Interviewer: One residue stands out on this target: an arginine where a helix gives way to a loop, long, positively charged and exposed. What surrounds it, and what is the starting point?

The target is the cation tolerance protein CutA from Betaproteobacteria, possibly one domain of it: MSDSAAADTIIVLTNLPDREAALGLAQELVTRKLAACVNVLAAGTSVYRWRDKIETAQEVPVLVKTRAALYAEVEAAIIGRHPYELPEIIAVPVMRGLPEYLEWVVAETSISIG
The starting antibody Fv, VH then VL: VH: QVQLQQSGADLVRPGASVKLSCTASGFPITIYVMHWVKQRPEQGLEWIGRIDAVTNFAKYAPKFQDKATLTADTSSNTAYLQLSSLTSEDTAVYYCGRGPSIDSWGQGTTLTVSS VL: DIVMTQSQKLMSTSVGDRVSITCKASQIVTNFVAWYQQKPGQSPKPLIYLASKRHTGVPDRFTGSGSGTDFTLTINNVQSDDLADYFCLQARKTPLTFGAGTKLELK

This is the structural model for those sequences.
Amino acid sequence: MSDSAAADTIIVLTNLPDREAALGLAQELVTRKLAACVNVLAAGTSVYRWRDKIETAQEVPVLVKTRAALYAEVEAAIIGRHPYELPEIIAVPVMRGLPEYLEWVVAETSISIG
Amino acid sequence: QVQLQQSGADLVRPGASVKLSCTASGFPITIYVMHWVKQRPEQGLEWIGRIDAVTNFAKYAPKFQDKATLTADTSSNTAYLQLSSLTSEDTAVYYCGRGPSIDSWGQGTTLTVSS
Amino acid sequence: DIVMTQSQKLMSTSVGDRVSITCKASQIVTNFVAWYQQKPGQSPKPLIYLASKRHTGVPDRFTGSGSGTDFTLTINNVQSDDLADYFCLQARKTPLTFGAGTKLELK
Repeated sequence: MSDSAAADTIIVLTNLPDREAALGLAQELVTRKLAACVNVLAAGTSVYRWRDKIETAQEVPVLVKTRAALYAEVEAAIIGRHPYELPEIIAVPVMRGLPEYLEWVVAETSISIG
Repeated sequence: QVQLQQSGADLVRPGASVKLSCTASGFPITIYVMHWVKQRPEQGLEWIGRIDAVTNFAKYAPKFQDKATLTADTSSNTAYLQLSSLTSEDTAVYYCGRGPSIDSWGQGTTLTVSS
Repeated sequence: DIVMTQSQKLMSTSVGDRVSITCKASQIVTNFVAWYQQKPGQSPKPLIYLASKRHTGVPDRFTGSGSGTDFTLTINNVQSDDLADYFCLQARKTPLTFGAGTKLELK
């Protein structure tokens, strides 16, 4: 499925160790217009292998709605604030969306240039 | 207008502690992580650490782990660098900067450690 | 620690020239490299972030390029005001690390 407006929009997924950290990141991204919206979800349990051990952690999932062109700035902001050495940061393309919502994402991530 | 205003030059004795300040204007320090950097002529620029003022989580370069303490006060919009057990090796210019890749620098604070 | 190597410590140039300053990372840093200009007695001035993006107010004769481990700051049409120290920073992994700098001077 290809829709040019939808292909420009991504969701960046990451996990923060607690809600305070997740809200701090969310406020940075929205204030800097690096994201139109950041969803801070309820805490969940992550299970993963790290250095040959199975680990379990409580983490707060974060969904970042933004444009593909801004991925590098979003990644930099997450890495620069994240307490982990290897933070989980992945992006998925938005295949389809409500056109007015996608336009809103573009508008809220665009800086007025004088 | 984004500006980072640092405390003035200081002359201190070996063995003492000092607390340097960096006050932000034009943005809240909760929005950007705050960095500290040391500069000496022969050593170049050395990253000391960064602090997230929302969580108070600080991360340090290993060589500064036992030398530096980073704190932040969101009500005064000020980041602090405390240096302990001062020696002549701590004589330097110290800069604050805002993250993630330091897009704004303070004017620098000259610290002189002299007996 | 990631070492950022600027192999040229001093470069001589003439006004109007094109100069390329290089920075090599000891590990992959993707595009998380910034470039700074510093003149004596002044704080560093940001030029480039994310390897290739200019900071606001930086003339377009300054360009950054590279990704991974090899990075270049190019100054086109060098002006006398461009004579300064230039250094790179990687912000991919802590500790953040700076190159030792490249001084640009007139022939």

Designer: That arginine is Arg81. Around it lie helix stretches rich in Glu and Ala, then the loop His82, Pro83, Tyr84 and Glu85. In the starting model, VH Asp52 forms a salt bridge with it, VH Val33 packs against it, and the backbones of VH Thr30 and Ile31 hydrogen-bond to it. VL covers the helix carrying Ala72, Glu73, Glu75, Ala76 and Ile79. Binder residues are labelled VH or VL here, numbered straight along each chain; unlabelled residues are the target's. Every structure and every verdict on binding comes from computation, not from a laboratory measurement.

Interviewer: Trial 1 swaps VH V33K/D52G and VL A91V/T94N. What is at stake?

Designer: VH Val33 and Asp52 both meet Arg81, Asp52 through its salt bridge. VL Ala91 only grazes Ile79, and VL Thr94 only grazes Glu85. By the score, the variant is far inferior, so the baseline stays. The model finds no reliable placement, leaving no new contacts to read. A likely reason is charge: Lys33 brings a second positive group towards Arg81 while Gly52 removes the negative one. The four swaps came together, so their shares are unknown.

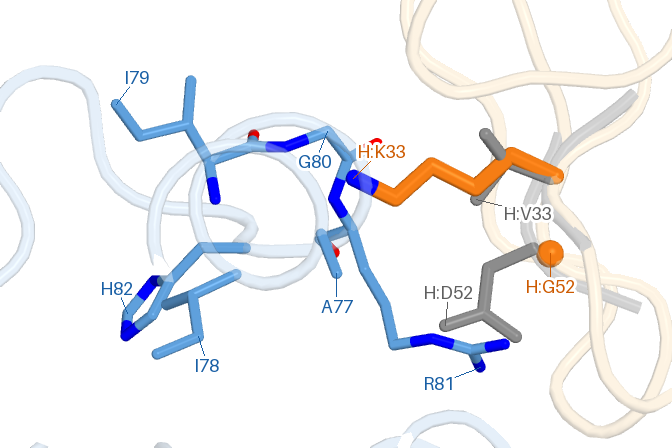
VH V33K/D52G laid onto the earlier pose near Gly80, Arg81 and His82, with the old side chains gray, the new ones orange and the target's residues blue. The close-ups each come from a single predicted structure, whose polar contacts are dashed; the discussion ignores those that don't recur across predictions.

Interviewer: Trial 2 moves along VH, with V54R/T55H, plus VL K93N. What do the old residues do?

Designer: VH Val54 packs on Glu20 and Gly24, and VH Thr55 on Glu20 and Ala21. VL Lys93 makes slight contact with Glu85. The modelled interaction gets much weaker, and the swaps are dropped. Again no dependable pose emerges. Perhaps the bulkier Arg and His fit poorly where small side chains sat against the helix, though the trial cannot separate them.

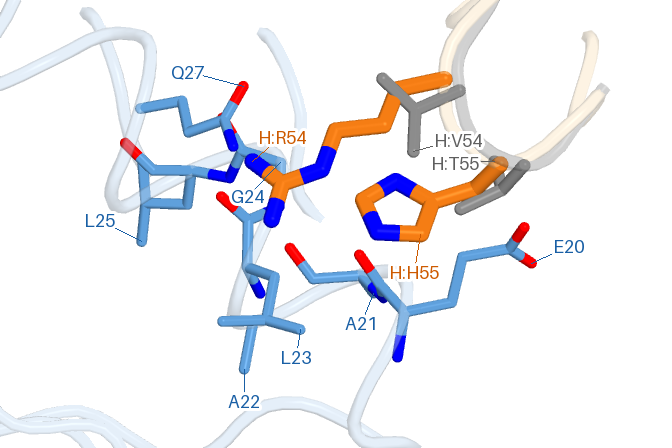
VH V54R/T55H laid onto the earlier pose, beside Glu20, Ala21 and Gly24.

Interviewer: Trial 3 is VH S101H with VL A91S. Does either position matter at the interface?

Designer: Hardly. VH Ser101 has no lasting contact, and VL Ala91 just grazes Ile79. Yet the pair is superior by the score and becomes the baseline. VH His101 now lightly touches Glu73 and Ala76, while VL Ser91 touches nothing steadily. VH Tyr32 loses its hydrogen bond to Arg32 but still packs there. These small changes don't really explain the gain.

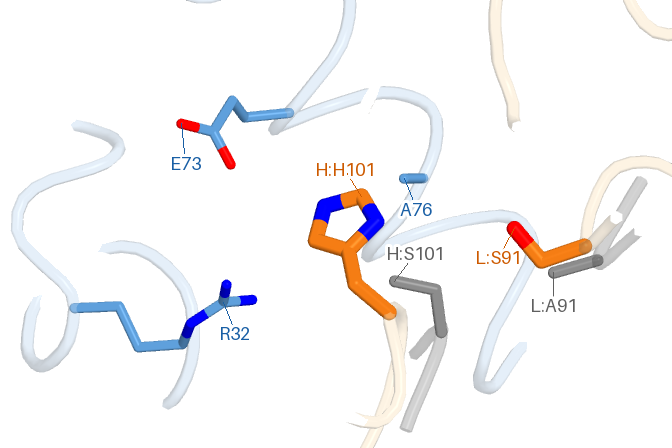
VH S101H and VL A91S, with Arg32, Glu73 and Ala76.

Interviewer: Trial 4 combines VH I31A/R50E/V54I with VL L50Y. Which contacts does that put in play?

Designer: Central ones. VH Ile31 packs on Gln27, Glu28, Thr31 and Arg32. The side chain of VH Arg50 hydrogen-bonds to the backbone of Ile79 and Gly80. VH Val54 covers Glu20 and Gly24, and VL Leu50 covers Ala72 and Glu73. The outcome is far inferior, and the baseline is unchanged. With no trustworthy pose, the reason is a guess: Ala31 has less apolar surface, and Glu50 reverses the charge of a side chain that was well bonded.

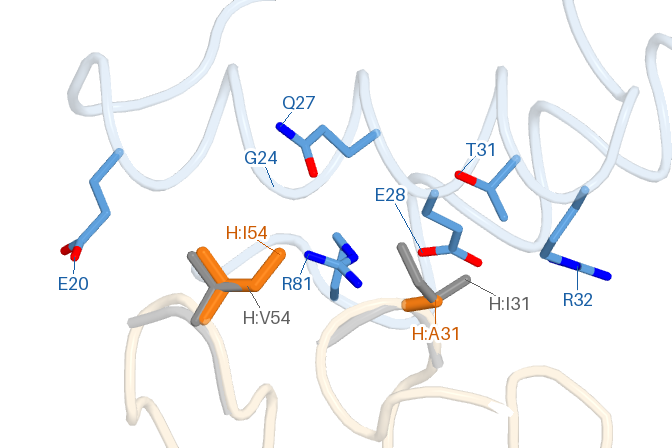
VH I31A/V54I laid onto the earlier pose, near Glu20, Gln27, Glu28 and Arg81.

Interviewer: Trial 5 takes VH N56G/A58T and VL R92Y. What does VL Arg92 hold?

Designer: A salt bridge with Glu75. VH Asn56 and Ala58 have no steady partner. By the score, this version falls far below the baseline, which stands. The pose is lost. Tyr92 carries no charge to pair with Glu75, which may contribute, but the three swaps are not separated.

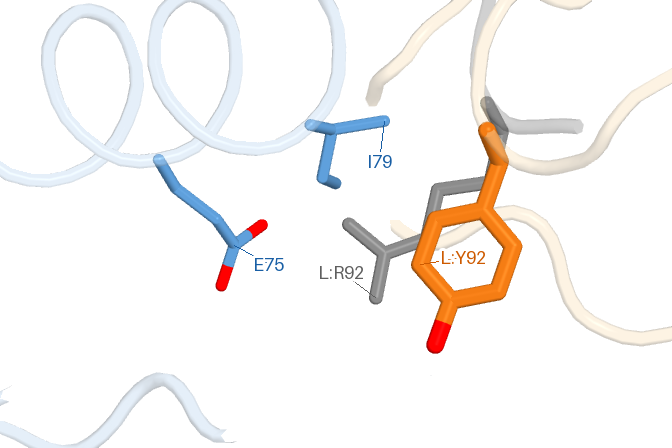
VL R92Y, facing Glu75 and Ile79.

Interviewer: Trial 6 rewrites much of one loop, VH T30W/I31T/Y32M, and adds VH T55N. What was there?

Designer: The backbones of VH Thr30 and Ile31 hydrogen-bond to Arg81. Ile31 also packs across Gln27, Glu28, Thr31 and Arg32, VH Tyr32 packs on Arg32, and VH Thr55 packs on Glu20 and Ala21. The modelled interaction gets far weaker, so nothing carries forward. No settled arrangement replaces the old one. Thr31 is smaller and more polar than Ile, and Met32 lacks an aromatic ring; either could hurt.

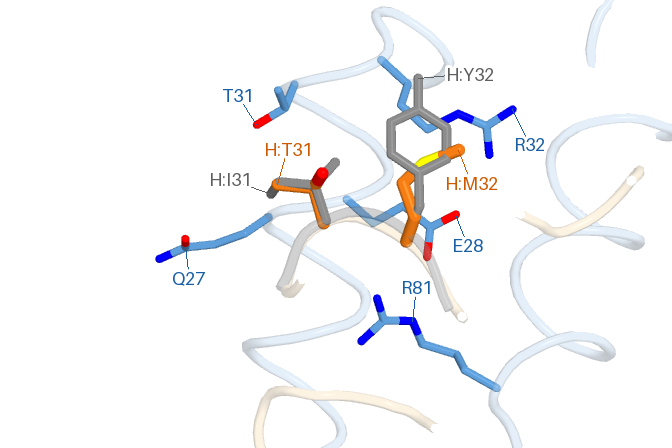
VH I31T/Y32M laid onto the earlier pose, by Gln27, Glu28, Arg32 and Arg81.

Interviewer: Trial 7 returns to VH Arg50, as R50H, with VL Y49M. Could His do the same job?

Designer: Arg50 bonds to the backbone of Ile79 and Gly80 and packs on Gly80; VL Tyr49 grazes Glu73. The swap is far inferior by the score, and the baseline holds. Here the pose survives. VH His50 keeps only the bond to Gly80's backbone, and VL Met49 has no steady contact. VH Val33 stops packing on Arg81, and VH Pro100 on Ala76 and Ala77. In return, VH Asp52 packs on Arg81, VH Lys59 bonds to Ile79's backbone, and VL Phe32 packs on Ala72. His is shorter than Arg, which may be why it covers less.

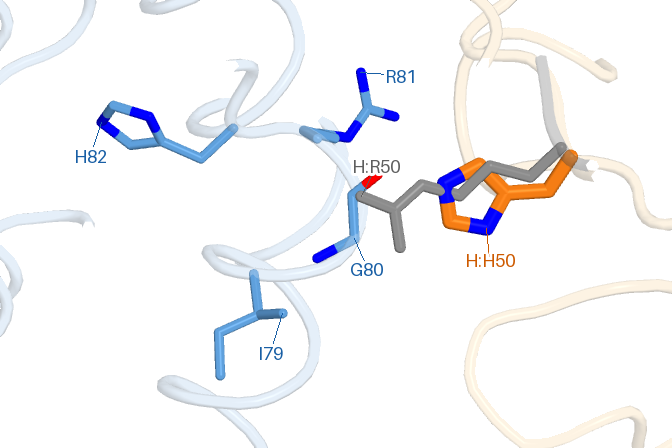
VH R50H, with Ile79, Gly80, Arg81 and His82.

Interviewer: Trial 8 is VH N56G with VL R92Y/L96N. Is this Trial 5 again?

Designer: Partly: N56G and R92Y recur, and VL L96N replaces the VH Ala58 swap. VL Arg92 still has its salt bridge with Glu75, while VH Asn56 and VL Leu96 touch nothing steadily. The result is again far inferior, with no change of baseline. No firm pose appears. Loss of the charge pair remains a possible reason, not an isolated one.

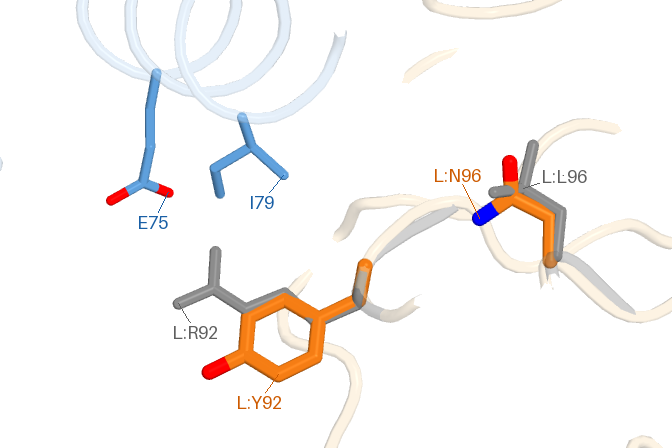
VL R92Y/L96N laid onto the earlier pose, near Glu75 and Ile79.

Interviewer: Trial 9 tries VH P28E/I102L and VL F32I. What does the Phe cover?

Designer: VL Phe32 packs on Glu75, Ala76 and Ile79; the two VH residues have no steady contact. The modelled interaction gets stronger, and all three swaps enter the baseline. Oddly, contacts thin out. VL Ile32 merely grazes Phe32's old partners. VL Arg92 gives up its salt bridge with Glu75 and packs on Ile79. VH Ile31 no longer packs on Arg32, nor VH Val33 on Gly80. The contacts therefore leave the improvement unexplained.

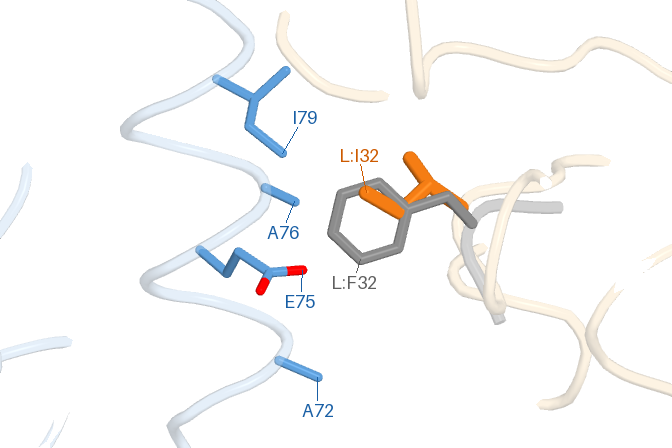
VL F32I, among Ala72, Glu75, Ala76 and Ile79.

Interviewer: Trial 10 brings VH A58T and VL H55Y/R92Y/L96N. What does Arg92 do now?

Designer: It packs on Ile79. The other three positions have no steady contact. This combination is superior by the score and becomes the baseline. VL Tyr92 packs on Ile79 just as Arg92 did, and the other new residues stay clear of the target. With the salt bridge already gone, Tyr probably sacrifices little there. That makes R92Y tolerable in this setting, but doesn't show which swap brings the gain.

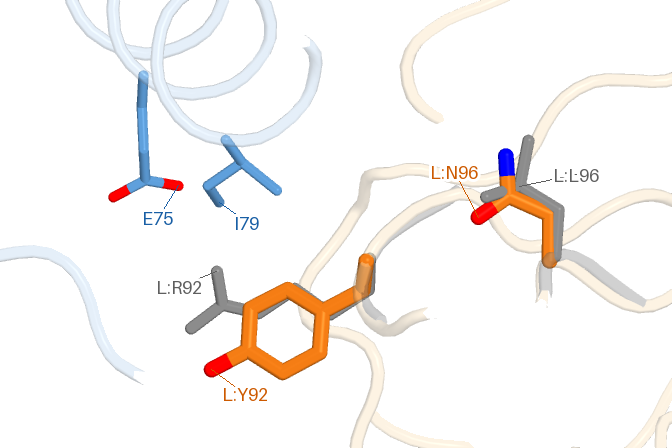
VL R92Y/L96N, beside Glu75 and Ile79.

Interviewer: Trial 11 is confined to VL, S91A/K93R. What do those two touch?

Designer: Ser91 grazes Ile79 and Lys93 grazes Glu85. The score barely moves, and the baseline stays. Ala91 grazes Ile79 as before, Arg93 has no steady contact, and VH Pro100 stops packing on Ala77. Lys and Arg share a positive charge, and neither swapped position was holding much, so a flat result is reasonable.

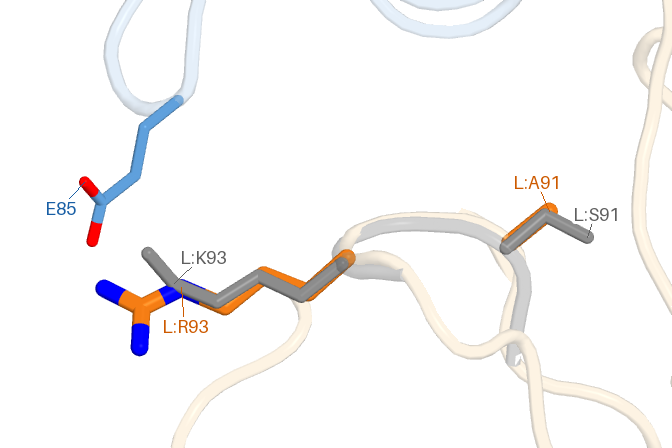
VL S91A/K93R, near Glu85.

Interviewer: Trial 12 puts Arg back with VL Y92R, alongside VH N56G. Does the charge help now?

Designer: Tyr92 packs on Ile79, and VH Asn56 touches nothing steadily. The two designs are level by the score, so the baseline is kept. Arg92 also packs on Ile79, without regaining a salt bridge to Glu75. Both side chains are probably large enough to cover that isoleucine.

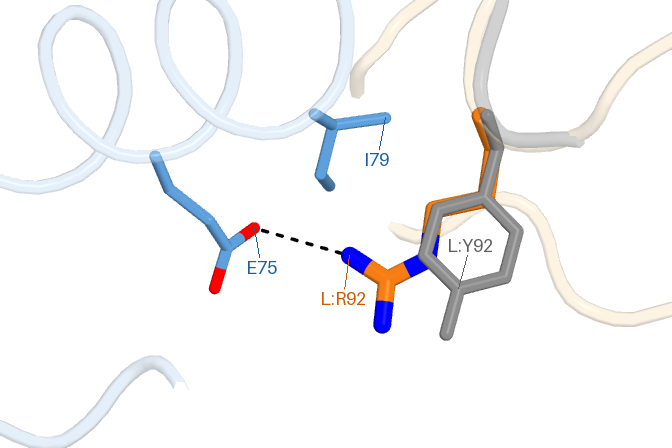
VL Y92R, with Glu75 and Ile79.

Interviewer: Trial 13 tests VH R50F with VL I32D. What would they replace?

Designer: Arg50 now bonds to the backbone of Ile79, Gly80 and His82, and packs on Gly80. VL Ile32 packs on Ala76. The variant is far inferior, and the baseline stands. The model cannot place it with confidence. The Phe side chain cannot hydrogen-bond as Arg's does, a likely cost, though Asp32 also puts a charge where an apolar group packed.

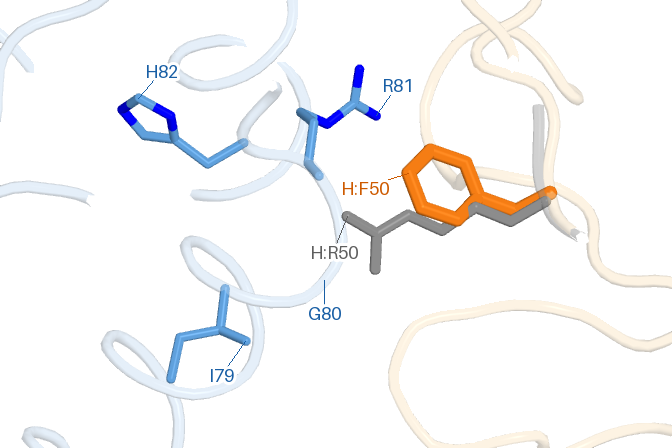
VH R50F laid onto the earlier pose, by Ile79, Gly80 and His82.

Interviewer: Trial 14 stays in VH: T30Y/Y32D/F57N/P100G. What do these four contribute?

Designer: Thr30's backbone bonds to Arg81, Tyr32 packs on Arg32, Phe57 on Pro83, and Pro100 on Ala76 and Ala77. The modelled interaction becomes far weaker, and the swaps are discarded. No clear pose remains. Three of the four swaps remove aromatic or apolar surface, a plausible shared cause.

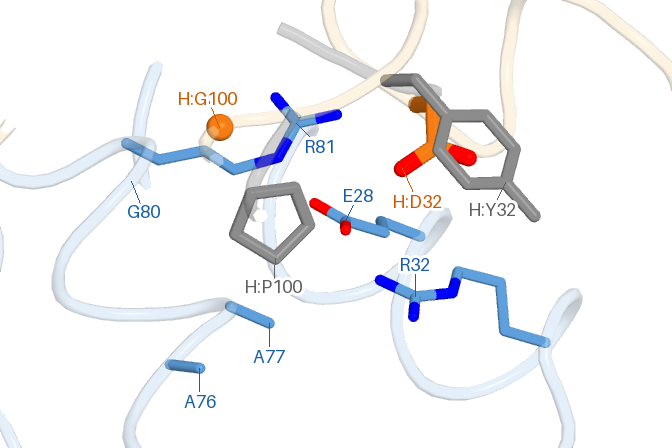
VH Y32D/P100G, around Arg32, Ala76, Ala77 and Arg81.

Interviewer: Trial 15 has VH V54N/N56G/P100S and VL T30R. Could the new Arg find a partner?

Designer: VL Thr30 grazes Glu75, so one is nearby. VH Val54 packs on Glu20 and Gly24, VH Pro100 on Ala76 and Ala77, and VH Asn56 on nothing steady. Overall the variant is inferior, though less drastically than many, and the baseline remains. VL Arg30 does gain a salt bridge with Glu75, and VL Lys53 packs on Glu73. But VH Asn54 only grazes Glu20, Gly24 and Arg81, and VH Ser100 shifts to Gly80. VH Thr30 loses its bond to Arg81, VH Arg50 its bond to Ile79's backbone, and VH Asp52 its packing on Arg81. Polar groups replacing apolar ones at 54 and 100 may outweigh the added charge pair.

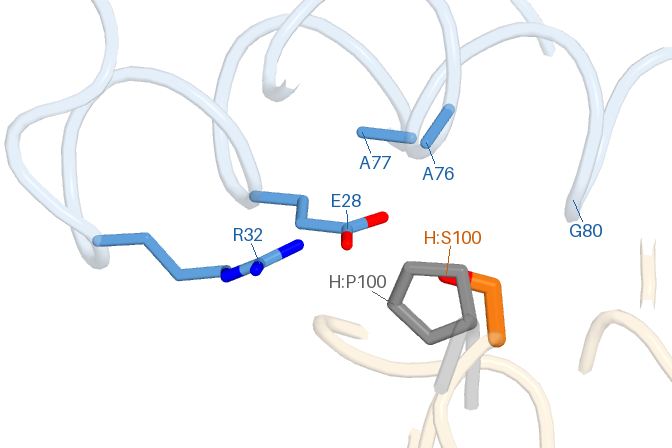
VH P100S, near Ala76, Ala77 and Gly80.

Interviewer: Trial 16 is VH R50I with VL T30S/Y49R. What does Tyr49 do in this baseline?

Designer: It hydrogen-bonds to Glu73 and packs on it. VH Arg50 holds the backbone of Ile79, Gly80 and His82, and VL Thr30 grazes Glu75. The outcome is far inferior, leaving the baseline in place, again without a reliable pose. The Ile side chain cannot hydrogen-bond, a probable loss at VH 50. VL Arg49 could in principle attract Glu73, but that doesn't rescue the combination.

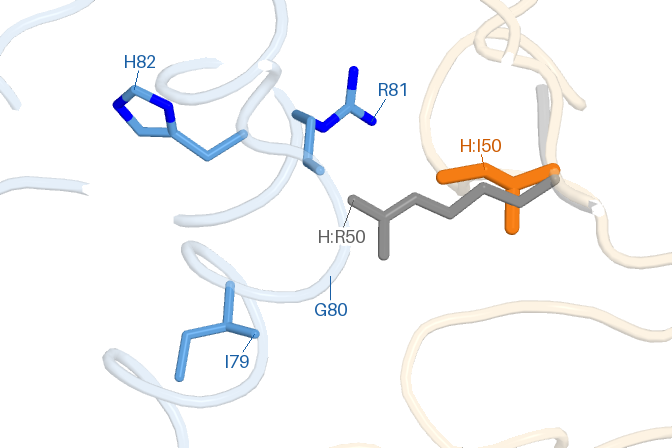
VH R50I laid onto the earlier pose, with Ile79, Gly80, Arg81 and His82.

Interviewer: Which design is the overall best, then?

Designer: The one from Trial 10, far superior to the start by the score. It carries VH P28E/A58T/S101H/I102L and VL F32I/H55Y/A91S/R92Y/L96N.

The best design, VH then VL: VH: QVQLQQSGADLVRPGASVKLSCTASGFEITIYVMHWVKQRPEQGLEWIGRIDAVTNFTKYAPKFQDKATLTADTSSNTAYLQLSSLTSEDTAVYYCGRGPHLDSWGQGTTLTVSS VL: DIVMTQSQKLMSTSVGDRVSITCKASQIVTNIVAWYQQKPGQSPKPLIYLASKRYTGVPDRFTGSGSGTDFTLTINNVQSDDLADYFCLQSYKTPNTFGAGTKLELK

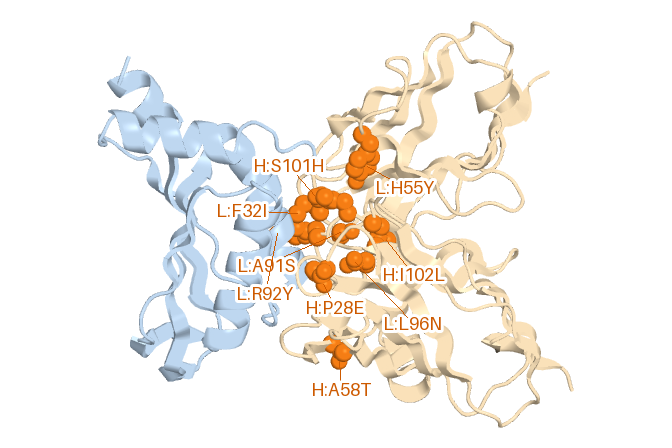
The whole complex, target pale blue and binder pale orange, with the side chains that differ from the start as orange spheres.

Interviewer: What does this target want from a binder?

Designer: The predictions favor keeping Arg at VH 50, where its side chain reaches the backbone of Ile79, Gly80 and His82. Glu, His, Phe and Ile there all accompany large losses, though always alongside other swaps. For Arg81, they favor a negative Asp at VH 52 and a small apolar Val at VH 33; each has been challenged only once, together.

Around these, the favored pattern is apolar Ile at VH 31, aromatic Tyr at VH 32 and Phe at VH 57, compact Val and Thr at VH 54 and 55, and Pro at VH 100 over the alanines. Every replacement tried at these positions sits in a losing combination, so individual blame stays open.

On VL, Leu50 packs on Ala72 and Glu73, Tyr49 bonds to Glu73, and Lys53 offers it a positive charge, though Lys53 is never varied. VL 32 accepts Ile within a winning set, while Asp appears in a losing one. At VL 92, Tyr and Arg look interchangeable in the best design, although Tyr sits in two heavy losses in earlier ones. So a swap is best judged in its current background.

What to avoid is stripping apolar cover from the helix, crowding Arg81 with positive charge, or counting on one new salt bridge to repay lost packing. Positions with little contact can still be worth exploring: several gains come from there, for reasons the contacts do not reveal.